The target is an HPt (histidine phosphotransfer) domain-containing protein from Bacteroidota, possibly just one domain of it: MVDRNNFRETYQIFDQDVIIEIINIYIDEYPEKLEKLARNIQERDLKSLRFNVHNLKGVLSNFSAPEAFEMIRNFEKMVVDLLEGNIQDLDETVFENQLSEIKTAVIKVGEELKTIKQEMEKGEFNFHPNG

The starting binder is a 125-residue nanobody, numbered sequentially along its chain: QVQLQESGGGLVQAGGSLRLSCAASGHTSDLGAAGWFRQAPGKEREFVGAIILRFGAASYADSVKDRFTISRDNAKNTVYLEMNNLKPEDTAVYYCAALRPVYTSSGGTKFKTYWGQGTQVTVSS

Predicted structure:
């Protein structure tokens, strides 16, 4: 899920403790963000659903996770299409299946970030450029 | 795509303070980070500090820690550098930089850097 080379290049100018901080924020906050999406689908609150999926997409853009980002972007497009009348009805089963895939991806990104954090704490994830 | 405008530079006596601003315009919604660099006459450009825009978390060069603070106002697309206890060694042109993630055709993420034109800071003794 996480592209480790791009993550390293992105954050090479930042102190290690700053990167650990944003990892901790992601891990602490993603369960509630996922619960909001599930609730928005159940309540058919499409405006809140769009807002909350857009927010999750913005969070993931910081972690070099292109597959997870694409899943969320495609889900957001489907929500926008429903709000704009390009799709006439919410198929709750489709939305819940895609949310289940997004949940799996978000959790896996979190697990990979925990591994990177542990490597940084052991000095095994080098942020210094070889050039 | 993104234009950066620095302001707030000028002449200040040693021990004084200045606040620099960097306003971003154009396609700003997906900027990931922003920061400050400086270049003194006859020297290479050096890192001063940077902030991760979504999280507000900042890193600084050792030479400016405890004296300089970076903050942001995401609603205004503006990043600030508050400089305190200025020293003659801080005299330089200060450049704002912004970083945008760019997804490659292979699905990877890369940053593109955008630069401002700079603002002069002169610290007299």
């Amino acid at each position: 899920m996480v592209d480790r080379n791009n993550f390293r290049e992105t954050y090479q100018i930042f102190d290690q403790d700053v990167i650990i901080e944003i990892i901790n924020i992601y891990i602490d906050e993603y369960p509630e963000k996922l619960e909001k999406l599930a609730r928005n689908i159940q309540e058919r609150d499409l405006k809140s659903l769009r807002f909350n999926v857009h927010n999750l997409k913005g969070v993931l853009s910081n972690f070099s996770a292109p597959e997870a980002f694409e899943m969320i972007r495609n889900f957001e497009k489907m929500v926008v299409d429903l709000l704009e009348g390009n799709i006439q009805d919410l198929d709750e089963t489709v939305f819940e299946n895609q949310l289940s895939e997004i949940k799996t991806a978000v959790i896996k990104v979190g697990e990979e970030l925990k591994t990177i954090k542990q490597e940084m704490e052991k000095g095994e994830f080098n942020f210094h450029p070889n050039g | 795509q993104v234009q950066l405008q620095e302001s707030g530079g000028g002449l200040v006596q040693a021990g004084g303070s200045l606040r620099l601003s960097c306003a971003a315009s154009g396609h700003t919604s997906d900027l990931g980070a922003a920061g400050w660099f400086r270049q003194a006459p006859g020297k290479e450009r050096e890192f001063v500090g940077a902030i991760i825009l979504r999280f507000g978390a900042a890193s600084y060069a050792d030479s400016v820690k405890d004296r300089f603070t970076i903050s942001r106002d995401n609603a205004k697309n503006t990043v600030y550098l508050e400089m305190n206890n200025l020293k003659p060694e801080d005299t330089a042109v200060y450049y704002c930089a912004a970083l945008r993630p760019v997804y490659t055709s292979s699905g990877g993420t890369k940053f593109k850097t955008y630069w401002g034109q700079g603002t002069q800071v002169t610290v007299s003794s």

The site is mostly helical. On the target, Y11, V18, I22, I25 and the loop residues I13 and F14 form a hydrophobic surface, with D15 at its edge, that mainly faces the nanobody's CDR2. The target's stretch from N55 to R73 runs between CDR2 and CDR3, and CDR3 also reaches the target helix bearing N6, E9 and T10.

All structures and outcomes here are computed, not measured. Each trial edits the best design so far, the incumbent, and is compared with it.

## Trial 1: L99H

L99, in CDR3, has no consistent contact with the target. The L99H variant is predicted to engage the target more strongly than the starting design, and becomes the incumbent. H99 only grazes target T10, but binder A50 now reaches target I13, and binder F111 meets target E9. The benefit may be indirect, with histidine helping the loop settle against a polar helix face.

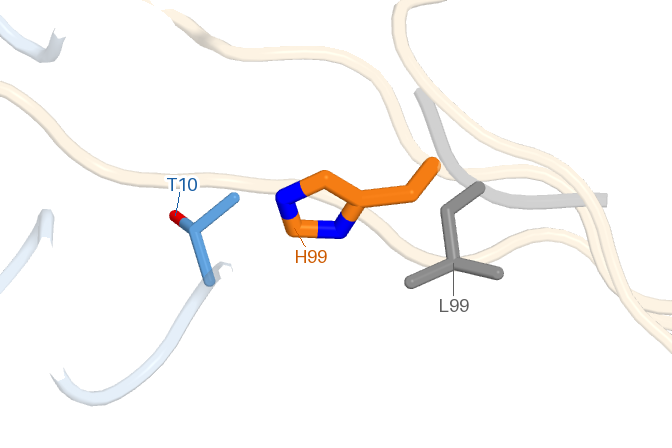
L99H beside target T10, with the old side chain gray, the new one orange and target residues blue. Each close-up shows one of several predicted models, with close polar atoms joined by dashes; the text follows the consensus of the predictions, so the two can differ.

## Trial 2: S59A

S59, in CDR2, lies against target F14 and hydrogen-bonds to the backbone of target D15. The S59A substitution sharply reduces predicted affinity and is dropped. The variant has no reliable docked arrangement. Since alanine removes only the hydroxyl, that group probably anchors CDR2 to the target's loop.

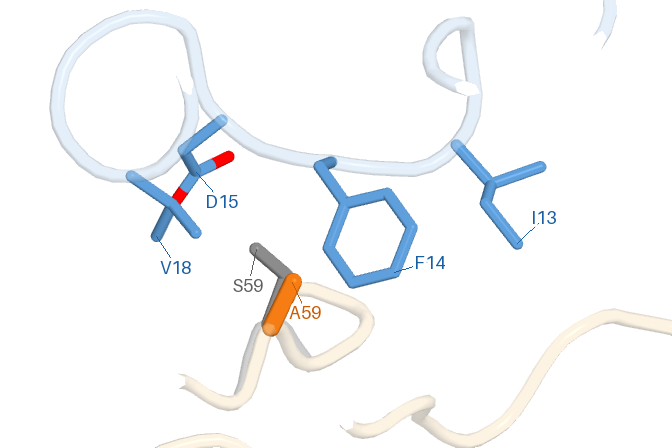
S59A with target I13, F14, D15 and V18.

## Trial 3: F111L

F111, in CDR3, rests on target E9. F111L is a predicted gain for binding and is carried forward. Leucine keeps E9 and also contacts target T10, so a smaller, more flexible hydrophobe may fit this helix better than a rigid ring.

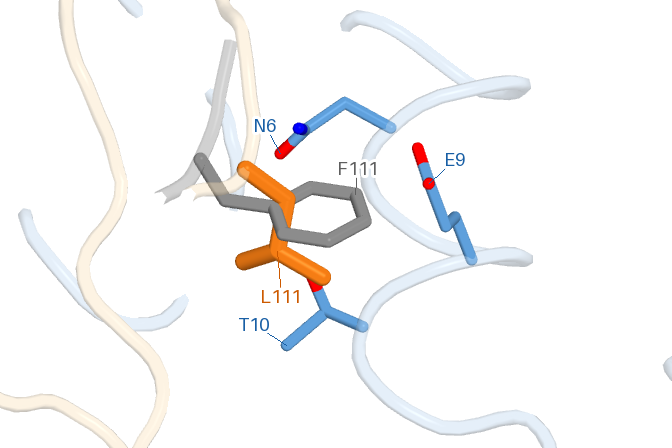
F111L with target N6, E9 and T10.

## Trial 4: R54I

R54, in CDR2, lies across target G58 and V59, hydrogen-bonding to target N55 and the G58 backbone. The R54I variant is predicted to bind less strongly than the incumbent and is set aside. Isoleucine still covers G58 and V59 but makes neither hydrogen bond. Binder P101 gains contact with target S61, while binder A50 loses target I13. Perhaps this short, beta-branched side chain fits too poorly to make up for the lost bonds.

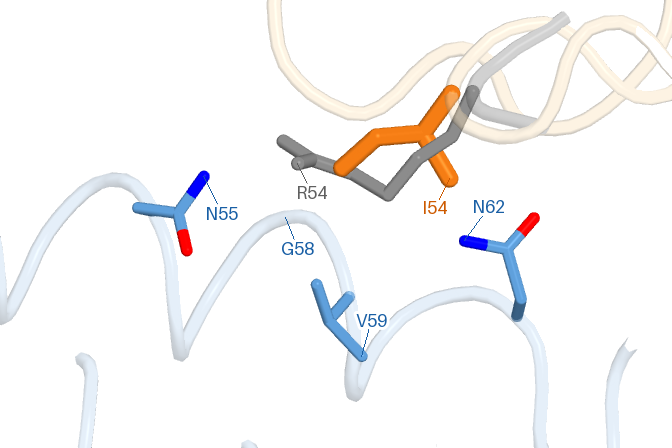
R54I with target N55, G58, V59 and N62.

## Trial 5: A50I

A50, in CDR2, sits against target I13 and F14. The A50I substitution greatly lowers modelled affinity and is not kept. No dependable complex emerges. Although the surroundings are hydrophobic, a methyl group probably fills the available space already.

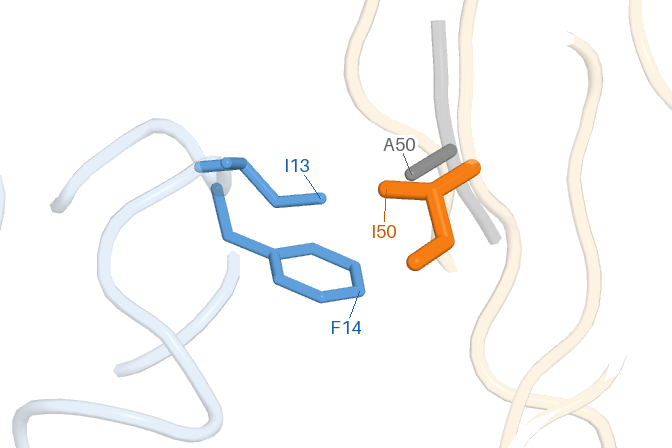
A50I with target I13 and F14.

## Trial 6: F55K

F55, in CDR2, nestles among target I22, I25, N62 and F63. F55K is a large predicted loss for binding, so the incumbent stands. The variant's placement on the target is uncertain. Lysine likely fails to replace the ring's broad surface and brings a charge into a mostly nonpolar patch.

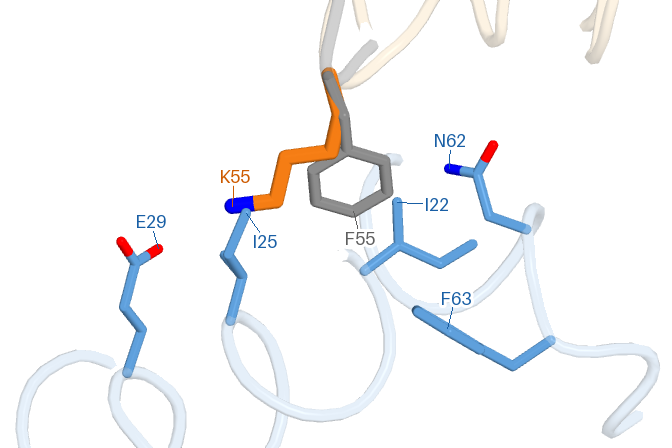
F55K, laid onto the incumbent's pose, with target I22, I25, E29, N62 and F63.

## Trial 7: S59M

Binder S59 contacts target F14 and D15 and hydrogen-bonds to the D15 backbone. The S59M variant is expected to engage the target far less strongly than the incumbent and is discarded. It has no well-defined binding mode. Methionine and alanine differ greatly in size but both lack the hydroxyl, which again points to the hydrogen bond.

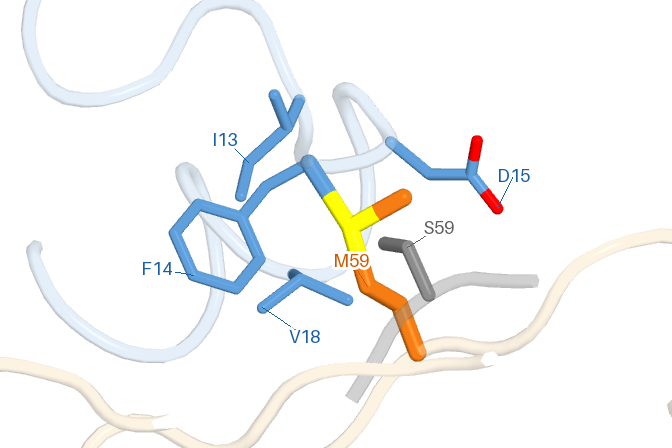
S59M with target I13, F14, D15 and V18.

## Trial 8: R54G

Binder R54 spans target N55, G58 and V59. The R54G substitution cuts predicted affinity severely and is dropped. Glycine has no lasting contact with the target, and the salt bridge between the binder's framework residue K65 and target D15 disappears. The larger loss than with isoleucine suggests that covering this part of the helix matters, though glycine may also loosen CDR2.

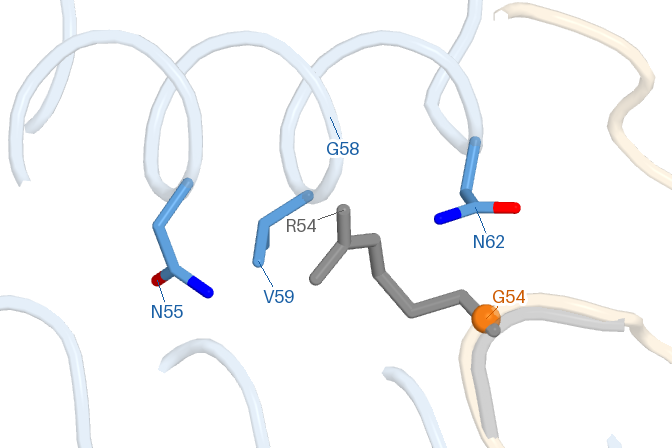
R54G with target N55, G58, V59 and N62.

## Trial 9: P101Q

P101, in CDR3, just brushes target S61. P101Q is a computed gain for binding and joins the incumbent. Glutamine hydrogen-bonds to target N6 and T10, although binder A50 loses target I13. Its amide can both donate and accept hydrogen bonds, which plausibly suits polar partners that proline could not use.

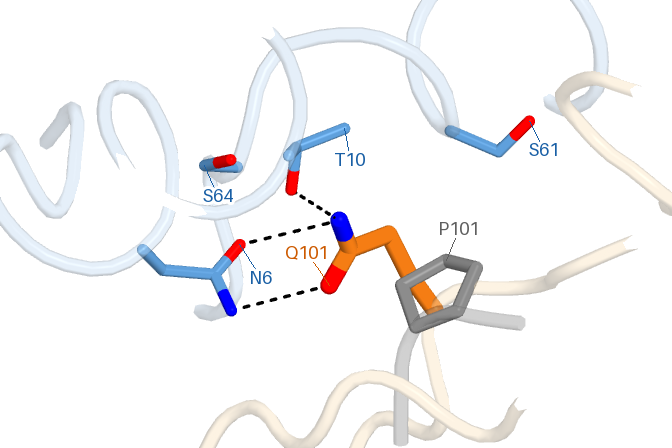
P101Q with target N6, T10, S61 and S64.

## Trial 10: G32V

G32, in CDR1, makes only glancing contact with target N62. The G32V variant is predicted to bind more strongly than the incumbent and replaces it. Valine sits against N62, binder A50 regains target I13, and binder Y103 now contacts target S64 and hydrogen-bonds to its backbone. Filling a small gap probably helps seat the neighboring loops.

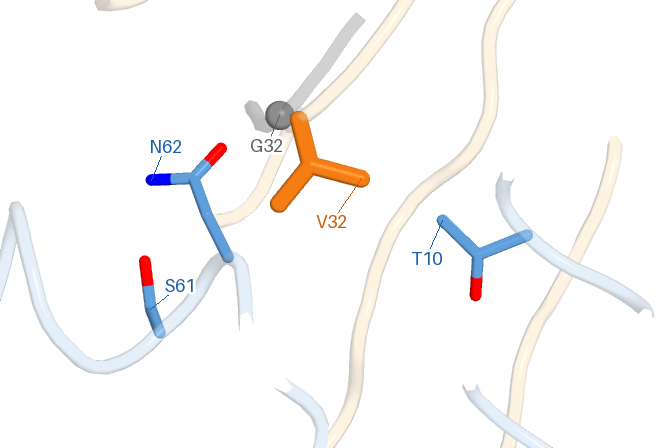
G32V with target T10, S61 and N62.

## Trial 11: F55V

The ring of binder F55 meets target I22, I25, N62 and F63. The F55V substitution greatly weakens predicted affinity and is not retained. Valine keeps I22 and I25 but falls short of N62 and F63. Binder V32 also loses target N62, while binder I52 picks up target V18. Hydrophobicity alone seems insufficient: the side chain apparently has to bridge the two target helices.

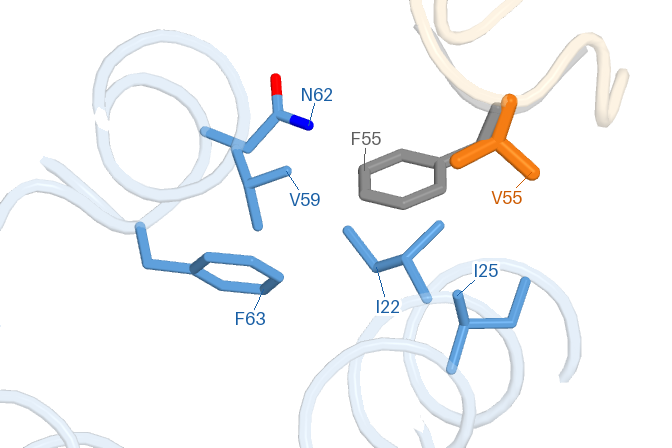
F55V with target I22, I25, V59, N62 and F63.

## Trial 12: G108W

G108, in CDR3, skims target P66. G108W is predicted to be roughly binding-neutral, and glycine stays. Tryptophan has no more contact with P66 than glycine had, so its bulk presumably faces solvent.

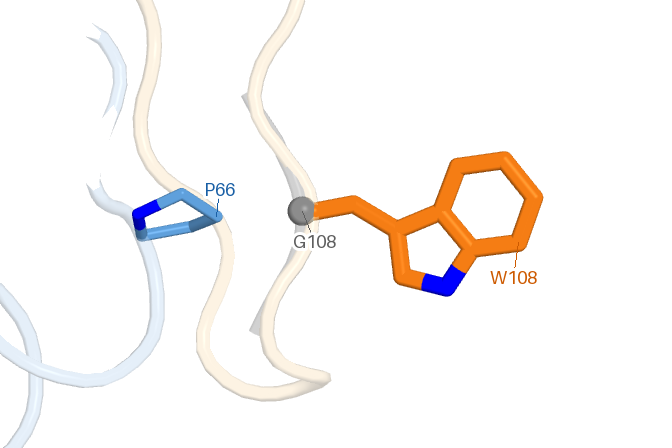
G108W with target P66.

## Trial 13: G108V

Binder G108 lies at the fringe of target P66. The G108V variant is expected to bind about as strongly as the incumbent, which remains. Valine also just grazes P66, and a new hydrogen bond from binder T109 to target D3 brings no clear benefit. Position 108 looks peripheral.

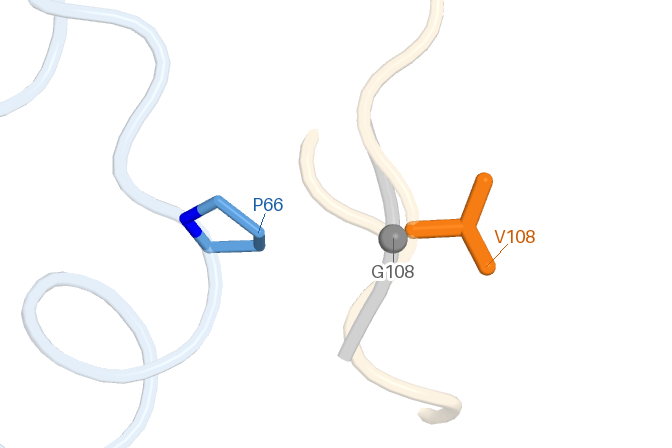
G108V with target P66.

## Trial 14: F55Y

Binder F55 bridges target I22 and I25 on one side and N62 and F63 on the other. The F55Y substitution is essentially neutral for predicted affinity and is not adopted. Tyrosine keeps I22, I25 and N62 but loses F63, while binder Y103 adds target A65. Set beside lysine and valine, this suggests that the aromatic ring is what counts, with the hydroxyl merely tolerated.

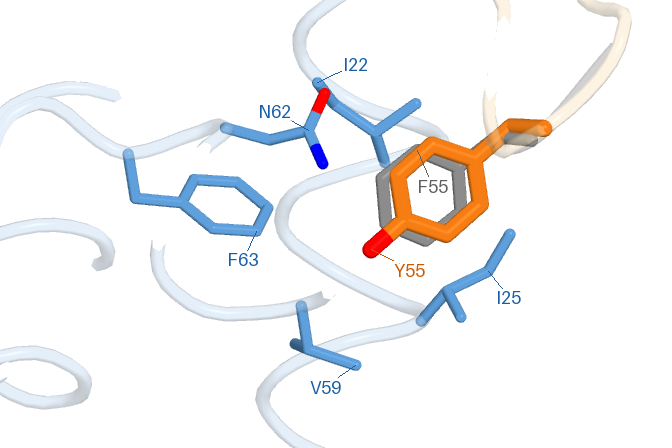
F55Y with target I22, I25, V59, N62 and F63.

## Trial 15: R54L

Binder R54 covers target G58 and V59 and hydrogen-bonds to target N55 and the G58 backbone. R54L is about binding-neutral in the prediction, so arginine stays. Leucine contacts only V59, while binder T109 gains hydrogen bonds to target D3 and N6. Arginine's polar contacts therefore appear replaceable. The contacts do not clearly explain why leucine fares better than isoleucine; branching may matter, but the incumbent has also changed since that trial.

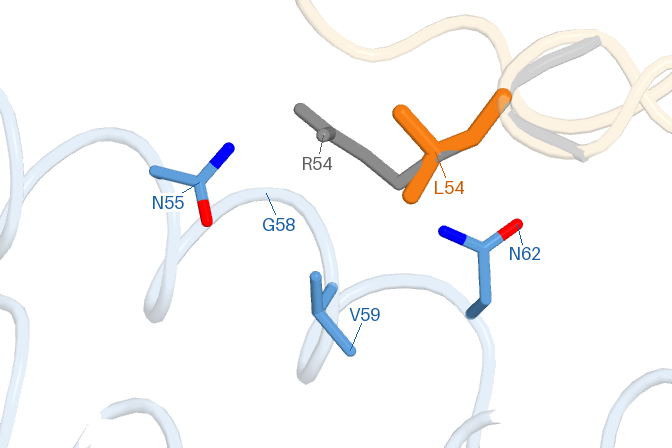
R54L with target N55, G58, V59 and N62.

## Trial 16: T109L

T109, in CDR3, rests on target N6 and P66. The T109L variant is predicted to engage the target about as strongly as the incumbent and is not carried forward. Leucine keeps these contacts and adds target S64, but binder Y103 gives up its packing there. One contact seems simply to be traded for another.

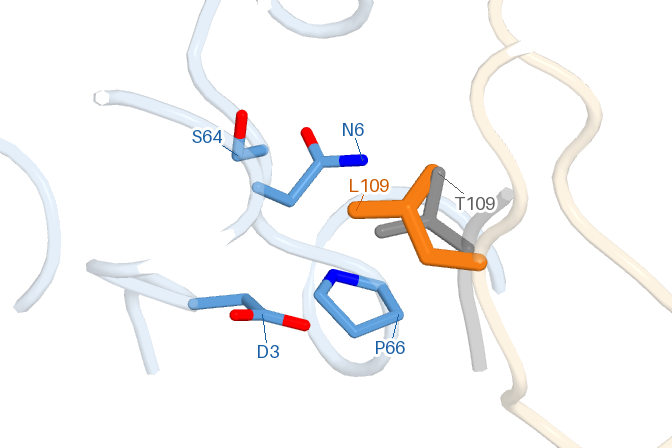
T109L with target D3, N6, S64 and P66.

## Trial 17: Y103D

Y103, in CDR3, lies along target S61, S64, P66 and F69. It hydrogen-bonds to the backbones of S61 and S64 and, through its own backbone, to target R73. The Y103D substitution drastically reduces modelled affinity and is dropped. Aspartate forms a salt bridge with R73 but loses the other contacts, and binder H99 leaves target T10. An ion pair probably cannot replace a ring that both packs and hydrogen-bonds.

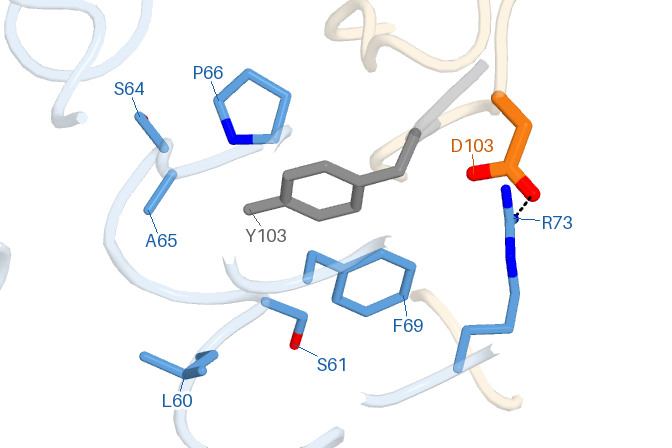
Y103D with target L60, S61, S64, A65, P66, F69 and R73.

## Trial 18: I52F

I52, in CDR2, fits against target Y11, F14 and I22. I52F is a large predicted loss for binding, and isoleucine stays. Phenylalanine keeps those partners and adds target V18, and binder V32 reaches target S61. CDR3 suffers, however: H99 loses target T10, L111 loses target E9, and Y103 loses its backbone bond to target R73. The larger ring probably shifts the whole nanobody, gaining local contact at the expense of the overall fit.

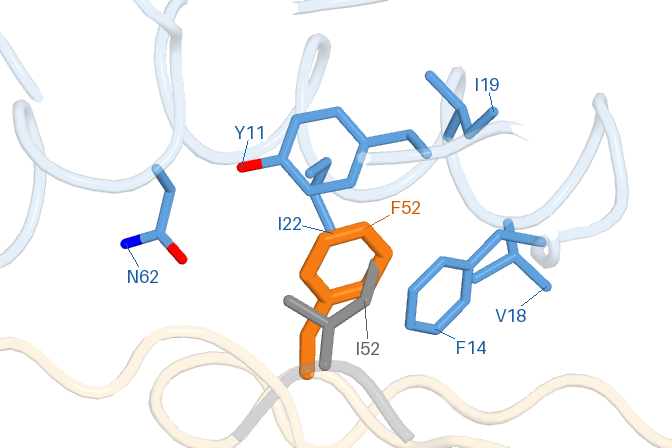
I52F with target Y11, F14, V18, I19, I22 and N62.

## What the predictions favor

The best design carries G32V+L99H+P101Q+F111L. It has a confidently modelled interface and is predicted to bind far more strongly than the starting nanobody.

Its sequence is: QVQLQESGGGLVQAGGSLRLSCAASGHTSDLVAAGWFRQAPGKEREFVGAIILRFGAASYADSVKDRFTISRDNAKNTVYLEMNNLKPEDTAVYYCAAHRQVYTSSGGTKLKTYWGQGTQVTVSS

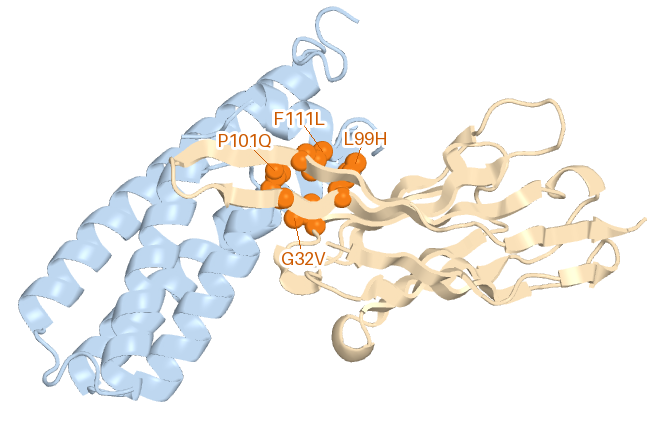
The final complex, with the target pale blue, the binder pale orange and the side chains that differ from the start as orange spheres.

The predictions favor a closely fitted CDR2 on the target's hydrophobic surface: a small residue at binder position 50 against target I13 and F14, isoleucine at 52 against target Y11, F14 and I22, and an aromatic ring at 55 reaching from target I22 and I25 to N62. Serine at binder 59 holds the target's D15 backbone, and arginine or leucine at 54 covers target V59. In CDR3, Y103 supplies packing and hydrogen bonds along target S61 to R73.

The predicted gains come from positions that initially made little contact. Valine at binder 32 meets target N62, while histidine at 99, glutamine at 101 and leucine at 111 suit the target helix bearing N6, E9 and T10. Binder positions 108 and 109 tolerate the edits tried but gain nothing clear from them.

On the binder, the predictions argue against extra bulk at 50 or 52, losing the hydroxyl at 59, glycine or isoleucine at 54, and giving up the ring at 55 or 103, even in exchange for a salt bridge at 103.